Designing a nanobody against a PTS EIIA type-1 domain-containing protein

The target is a PTS EIIA type-1 domain-containing protein from Selenomonadaceae: MSKHRYESLPKRQFYIDKTQKVVIINVRFKGVTVRQALPRSLRRAQAYGDVCFLLHRKVVFRMSFLQIFKRGPQAKHPKEVRENVVYAPVEGELIPLGQVDDEAFASGSLGNGCAIRPTDGTVYAPVSGTVKMVFPTGHAVGIVSTAGMELLIHVGLNTVEMNGAGFHALVSAGQTVQVGVPLLTFDRAKIREAGYDSTVIMVVGNDKDFPPFQMRPSRTVAAMAEAFSF

The starting nanobody, numbered sequentially like the target rather than by an antibody scheme, is: QVQLQESGGGLVQPGGSLRLSCAASGSILSIFIMGWYRQTPGNQRELVATITFFDSTYYADSLKGRFTISRENAENTVYLQMNSLKPEDTAIYYCKYLLTTSSGSFKDYWGQGTQVTVSS

Structure prediction before any mutation:
């Protein structure tokens, strides 16, 4: 049994101990290469945002290798946060939900919302709230906002079929997030190479509990631009 | 393949209670909505209740207060608690899941139905 690579990087610096208990890697940090032992399951470290080494708790906190390696996107807070506004979770082209090539989303069966054809691979929290669910494959996240709004953010069409390939969740169920905090990353090239659409879909499942939403005009948006309001 | 199996139907006297269950099995990756529908002869299926993965519920107006939908996350199971049953509640009850599998888009899947009969 071997673990030949760590997907993010540095890829070719992974080595598998014959006992399969840890992965030994070389990490370059500030011009210094250090040798690190990592737990076999790197997926758990992704879920918490902190590195957790099975062997040494102190080493996990001090090493911060996965934290440096997982020093993903920085938060993008809107200049003025309004409770009745849902912000664009990703950079791209904001489009009406009806333009999504999936009947369940386009019909409004999952709630009203919008979609974005992404130009970047980082998804940010469109509202402040609590993460209700992170789908096991990392392609979708459910959030209950501080106002009680139930949002589903779904990356791509049929991307569940990728079994998490190219997706990296940065949050866990039960976690409190502020608007603009990174939720997940996805590899647009890998999604396209697999033959799938990378459109990011955002729907409010309990939209009828709120005033009628008003989507902003279709346009190119930066992440955290205003997408719609209630 | 996804299969839904209802259970808990049967004969009950007016004023009685029944608890329907629907378990989903197969290659299921994500379940978004679970629901119950019912059908009487000569009529289309009508919505009874739905529950989302956020645990938000919706009930048909005529059934408000007598029926309760709930779910068991770990077992892909939805329940319908039916109290104060009336003869007009006699119907075949179907569960429906809106879900995704490894092979496709979001689709509706239906159970086989379970008969509920309310008579003295």
């Amino acid at each position: 049994m071997s673990k030949h690579r760590y997907e993010s990087l540095p890829k070719r610096q992974f080595y598998i101990d014959k006992t399969q208990k840890v992965v030994i890697i070389n990490v370059r940090f500030k011009g210094v290469t250090v040798r690190q032992a990592l737990p076999r399951s790197l997926r758990r470290a992704q879920a918490y945002g902190d590195v957790c080494f099975l062997l040494h708790r102190k080493v996990v906190f001090r090493m911060s290798f996965l934290q440096i390696f997982k020093r993903g996107p920085q938060a993008k807070h809107p200049k003025e946060v309004r409770e009745n506004v849902v912000y664009a979770p990703v950079e791209g082209e904001l489009i009406p939900l009806g333009q999504v090539d999936d009947e369940a989303f386009a019909s409004g069966s999952l709630g009203n919302g919008c979609a974005i054809r992404p130009t970047d691979g980082t998804v940010y929290a469109p509202v402040s709230g609590t993460v209700k669910m992170v789908f096991p494959t990392g392609h979708a996240v459910g959030i209950v906002s501080t106002a009680g709004m139930e949002l589903l953010i779904h990356v791509g069409l049929n991307t569940v079929e990728m079994n998490g390939a190219g997706f990296h969740a940065l949050v866990s169920a039960g976690q409190t997030v502020q608007v603009g905090v990174p939720l997940l990353t996805f590899d647009r090239a890998k999604i396209r190479e697999a033959g799938y659409d990378s459109t990011v879909i955002m729907v409010v499942g309990n939209d009828k509990d709120f005033p009628p939403f008003q989507m902003r005009p279709s346009r190119t948006v930066a992440a955290m631009a205003e997408a719609f309001s209630f | 393949q996804v299969q839904l199996q209802e259970s808990g139907g049967g004969l009950v006297q007016p004023g009685g209670s029944l608890r329907l269950s629907c378990a989903a099995s197969g290659s299921i990756l994500s379940i978004f909505i679970m629901g119950w529908y019912r059908q009487t002869p000569g009529n289309q299926r009508e919505l009874v209740a739905t529950i989302t993965f956020f645990d938000s519920t919706y009930y048909a107006d005529s059934l408000k207060g007598r029926f309760t939908i709930s779910r068991e996350n770990a077992e892909n199971t939805v329940y319908l608690q039916m109290n104060s049953l009336k003869p007009e509640d006699t119907a075949i009850y179907y569960c429906k899941y809106l879900l995704t599998t490894s092979s496709g888009s979001f689709k509706d899947y239906w159970g086989q139905g379970t008969q509920v009969t309310v008579s003295s």

All structures and changes in binding here are computed predictions, not measurements.

Problem: The first trial puts aspartate in place of the binder's Ser103, a CDR3 residue that grazes the target's Glu161. How does the variant's predicted binding compare with the baseline, for now the starting design?

Solution: It falls behind, and the baseline stays. No reliable pose emerges, but the new negative charge may repel Glu161.

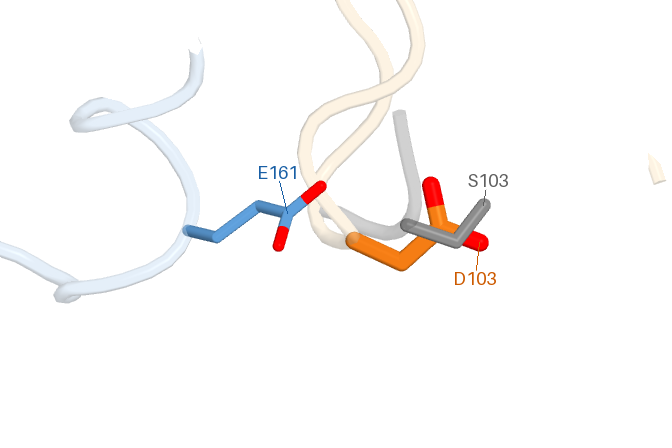
Aspartate in place of Ser103, overlaid on the baseline pose by the target's Glu161, with the old side chain gray, the new one orange and target residues blue. These views use one predicted model apiece and draw its polar contacts as dashes; only those that persist from model to model count as bonds in the text.

Problem: The binder receives tyrosine in place of Phe32 in CDR1 and tryptophan in place of Phe106 in CDR3. Phe32 rests on the target's Leu110 and Leu152, and Phe106 on its Ala104 and Phe105. Is the variant predicted to be a stronger binder?

Solution: Yes, and both substitutions enter the baseline. Tyr32 keeps its packing and hydrogen-bonds to the Leu110 backbone. Trp106 meets the target's Phe105, Leu110, Phe135 and His154, hydrogen-bonding to the histidine. Each ring adds a polar group to a hydrophobic contact, though this trial cannot divide the credit.

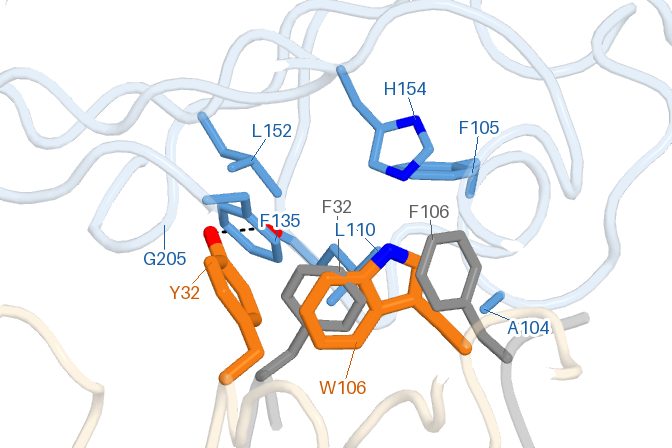
Tyrosine in place of Phe32 and tryptophan in place of Phe106, with target residues including Phe105, Leu110, Leu152 and His154.

Problem: In CDR1, the binder's Leu29 lies against the target's Pro136 and Val160. Does phenylalanine in place of Leu29 reduce predicted affinity?

Solution: No, predicted affinity rises, and Phe29 is kept. The ring retains both contacts and adds the target's Phe135 and Thr137, probably covering this largely nonpolar loop surface more fully.

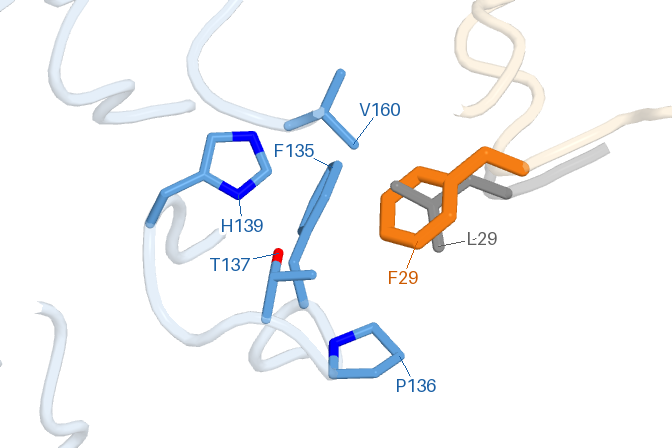
Phenylalanine in place of Leu29, with the target's Phe135, Pro136, Thr137 and Val160.

Problem: The binder's Tyr32 touches the target's Leu110, Leu152 and Gly205 and hydrogen-bonds to the Leu110 backbone. With phenylalanine in place of Tyr32, is the variant worth synthesizing for tighter binding?

Solution: No, it is predicted to bind worse, so Tyr32 stays. Phenylalanine touches the same three residues but lacks the hydrogen bond, which suggests that the hydroxyl itself contributes.

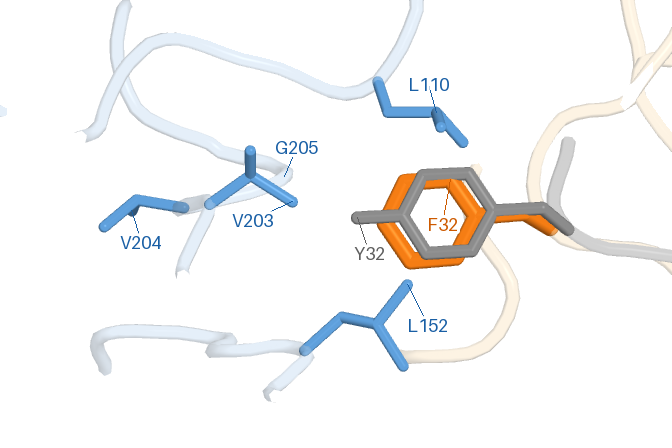
Phenylalanine in place of Tyr32, with the target's Leu110, Leu152 and Gly205.

Problem: The binder's CDR3 takes threonine in place of Ser103 and tyrosine in place of Gly104. Both original residues brush the target's Glu161, and Gly104 also skims its Asn158 and Val160. Is the predicted effect on affinity positive, negative or null?

Solution: Strongly negative, and neither is kept. The model finds no dependable pose. The loop may need glycine's small size or flexibility, but either substitution could be responsible.

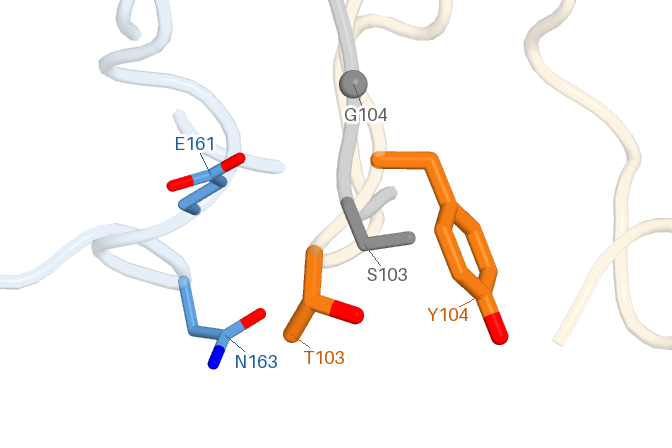
Threonine in place of Ser103 and tyrosine in place of Gly104, with the target's Glu161 and Asn163.

Problem: This trial puts leucine in place of the binder's Phe29, threonine in place of Ser102 and phenylalanine in place of Trp106. On the target, Phe29 covers Phe135, Pro136, Thr137 and Val160, while Ser102 grazes Val160 and Glu161. Trp106 meets Phe105, Leu110 and Phe135 and hydrogen-bonds to His154. Does the set improve predicted binding, or is it a liability?

Solution: It is a predicted liability, and the baseline holds. Leu29 reaches only Pro136 and Val160, Thr102 makes no lasting contact, and Phe106 touches Phe105 and His154 without the hydrogen bond. Reduced packing is a likely cause, though only position 29 has been tested alone.

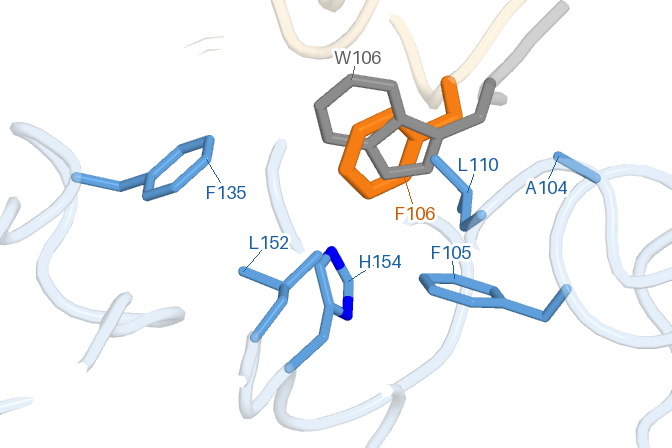
Phenylalanine in place of Trp106, with the target's Phe105, Leu110, Phe135 and His154.

Problem: The binder's Phe53, in CDR2, sits on the target's Met133 and Phe135. With methionine in place of Phe53, how does modelled binding stack up against the baseline?

Solution: It comes out ahead, and Met53 is carried forward. Its partners are unchanged, while the binder's Phe54 now also reaches Met133. The flexible chain may let the neighboring ring settle more closely.

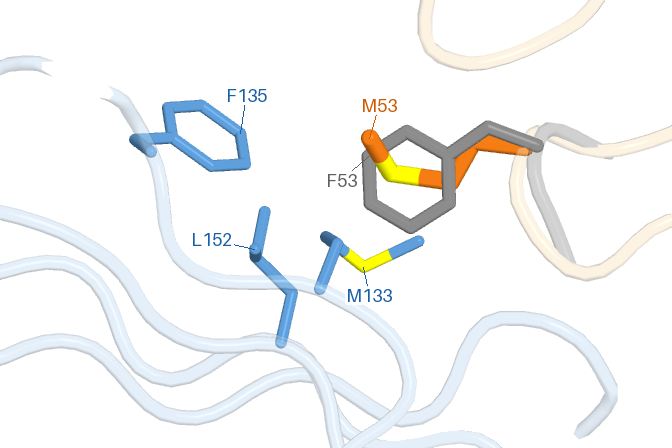
Methionine in place of Phe53, with the target's Met133, Phe135 and Leu152.

Problem: The binder receives isoleucine in place of Tyr32, aspartate in place of Ser56 and isoleucine in place of Leu98. Tyr32 lies on the target's Leu110 and Leu152 and hydrogen-bonds to its backbone at Leu110 and Gly205. Ser56 hydrogen-bonds to the target's Glu150, and Leu98 contacts its Ser109 and Leu110. Is this a stronger binder in the prediction?

Solution: No, it is predicted to be far weaker, and all three are dropped. The binder docks differently: Ile32 keeps only Leu152, Ile98 grazes the target's Lys132, and Asp56 moves over to hydrogen-bond with its His139 and His154. Losing the tyrosine's bonds and placing an acid by Glu150 could both disfavor the original pose.

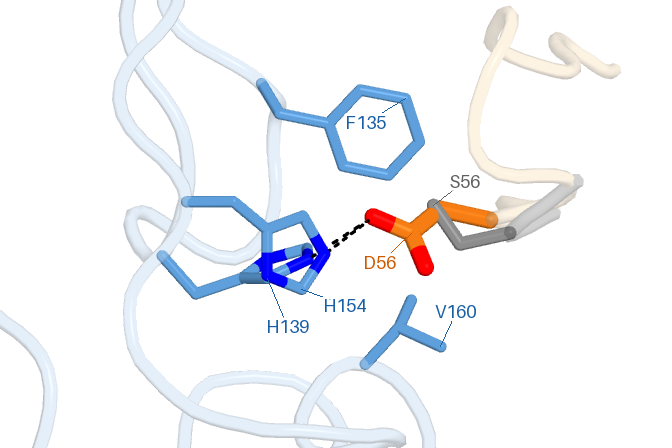
Aspartate in place of Ser56, with the old binder laid onto the variant's pose by the target's Phe135, His139, His154 and Val160.

Problem: The binder's Thr100, in CDR3, has no consistent contact with the target. Does leucine in place of Thr100 lower the expected affinity?

Solution: No, the expected affinity increases, and Leu100 joins the baseline. It reaches the target's Val160, plausibly burying more nonpolar surface. The hydrogen bond from the binder's Trp106 to the target's His154, which varies between models, also reappears.

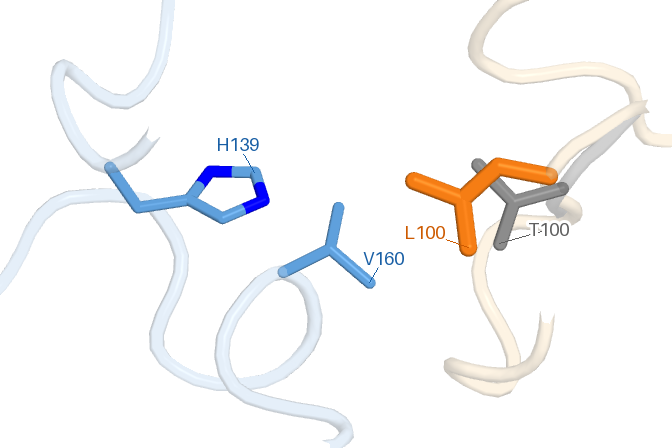
Leucine in place of Thr100, with the target's His139 and Val160.

Problem: The binder's Phe54, in CDR2, nestles among the target's Lys132, Met133, Gly142, Val144 and Glu150. Is a variant with leucine in place of Phe54 worth making for tighter binding?

Solution: No, its predicted binding is much worse, and Phe54 stays. Leucine loses Met133 and Gly142 while keeping the other three. Its shorter, branched chain probably cannot reach far enough into this hollow between the target's strand residues.

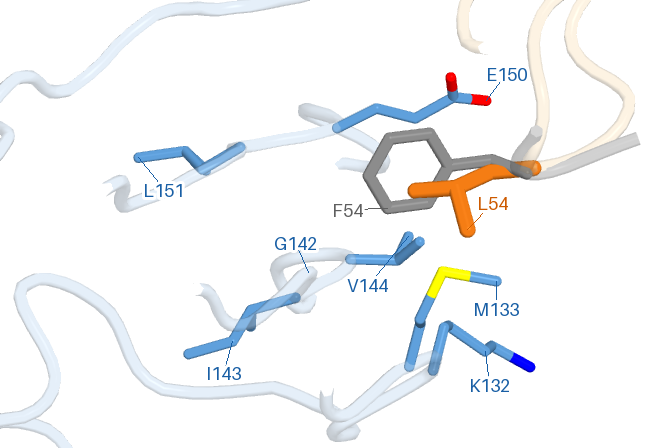
Leucine in place of Phe54, with the target's Lys132, Met133, Gly142, Val144 and Glu150.

Problem: The binder's CDR1 takes tryptophan in place of Phe29 and leucine in place of Tyr32. Phe29 covers the target's Phe135 to Thr137 and Val160, while Tyr32 rests on its Leu110 and Leu152 and makes two hydrogen bonds to its backbone. Is the computed effect on affinity positive, negative or null?

Solution: Sharply negative, so the baseline stands. No trustworthy pose is found. Leucine cannot make the tyrosine's hydrogen bonds, and tryptophan may be too bulky, but their effects cannot be separated.

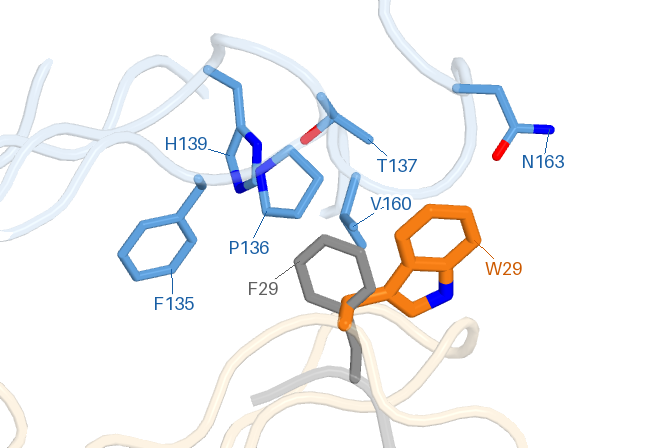
Tryptophan in place of Phe29, with target residues including Phe135, Pro136, Thr137 and Val160.

Problem: This trial puts methionine in place of the binder's Phe54, whose ring contacts the target's Lys132, Met133, Gly142, Val144 and Glu150. Does this help predicted binding or hinder it?

Solution: Neither, as the prediction is about level, and Phe54 remains. Methionine keeps every partner except Met133, and the binder's Ser56 gains a backbone hydrogen bond to Glu150. Unlike leucine, methionine still touches Gly142, suggesting that reach matters more here than aromaticity.

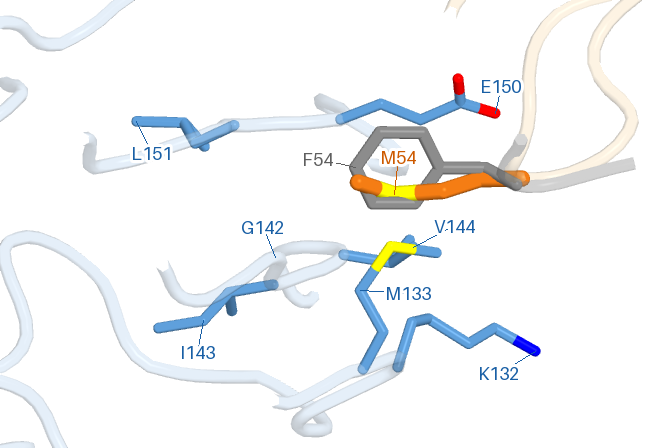
Methionine in place of Phe54, with the target's Lys132, Gly142, Val144 and Glu150.

Problem: The binder receives proline in place of Phe54 and glutamate in place of Asp108. Phe54 occupies the hollow by the target's Gly142 and Val144, while Asp108, in CDR3, has no regular target partner. Where does predicted binding stand against the baseline?

Solution: Far behind, and both are discarded. The pose is too uncertain to interpret. Proline is the likelier cause, being short and restricting the backbone, although it is not tested alone.

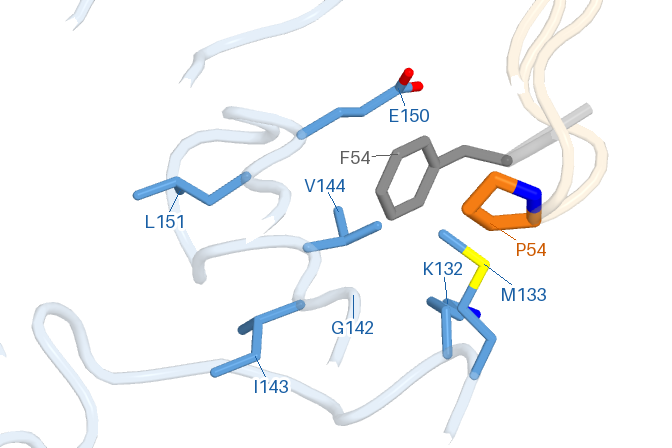
Proline in place of Phe54, with target residues including Lys132, Met133, Gly142 and Val144.

Problem: The binder takes asparagine in place of Thr52 and glutamate in place of Tyr58 in CDR2, plus arginine in place of Ser103 in CDR3. Thr52 hydrogen-bonds to the target's Glu150, Tyr58 has no stable contact, and Ser103 grazes the target's Glu161. Is stronger binding predicted?

Solution: Yes, and all three are kept. Asn52 preserves the bond to Glu150, Glu58 forms a salt bridge with the target's Lys208, and Arg103 still only brushes Glu161. The binder's Tyr32 loses its bond to the target's Gly205. Better charge matching is a plausible explanation, but no single substitution can claim the gain.

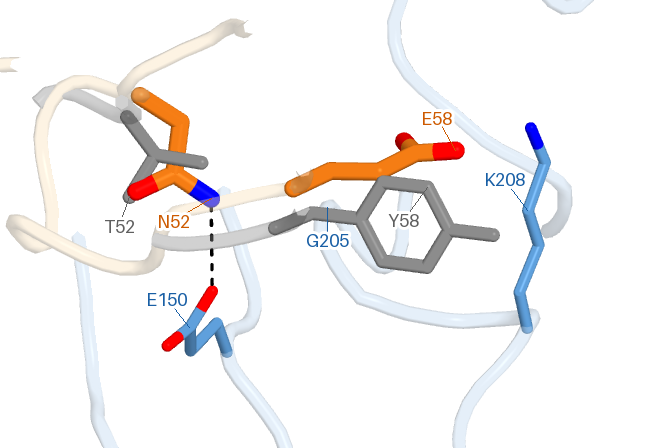
Asparagine in place of Thr52 and glutamate in place of Tyr58, with the target's Glu150, Gly205 and Lys208.

This last baseline is the best design overall, with a confidently modelled interface and predicted binding far better than at the start: QVQLQESGGGLVQPGGSLRLSCAASGSIFSIYIMGWYRQTPGNQRELVATINMFDSTEYADSLKGRFTISRENAENTVYLQMNSLKPEDTAIYYCKYLLLTSRGSWKDYWGQGTQVTVSS

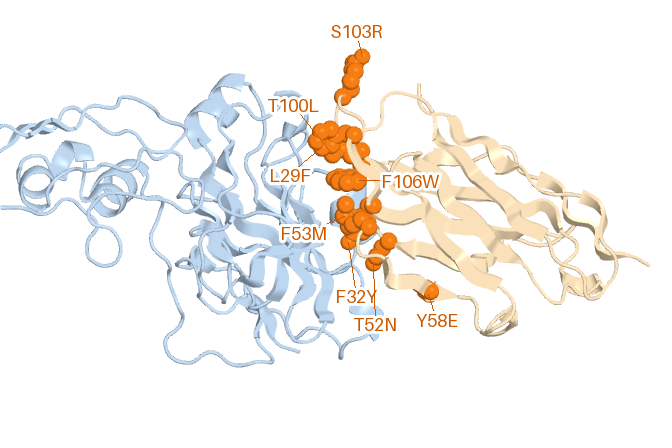
The final complex, with the target pale blue, the binder pale orange and side chains that differ from the start as orange spheres.

Against this target, the predictions favor broad hydrophobic coverage supported by well-placed hydrogen bonds. Single substitutions support phenylalanine at binder position 29, over the target's Phe135 to Thr137, and tyrosine at 32, bonding to its Leu110 backbone. They also support methionine at 53, on the target's Met133 and Phe135, and leucine at 100, on its Val160. Position 54 needs phenylalanine or methionine, long enough to reach the target's Gly142.

Other features belong to the best model without having been tested alone. The binder's Trp106 packs around the target's Phe105 and bonds to its His154, and the binder's Leu98 rests on its Leu110. The binder's Asn52 and Ser56 hydrogen-bond to the target's Glu150, while its Asp55 and Glu58 pair with the target's Lys132 and Lys208, respectively.

The predictions argue against leucine at binder position 54, removing the hydroxyl at 32 and aspartate at 103. They also disfavor tryptophan at 29, proline at 54, aspartate at 56 and tyrosine at 104, though less certainly, since each was tried only alongside other substitutions.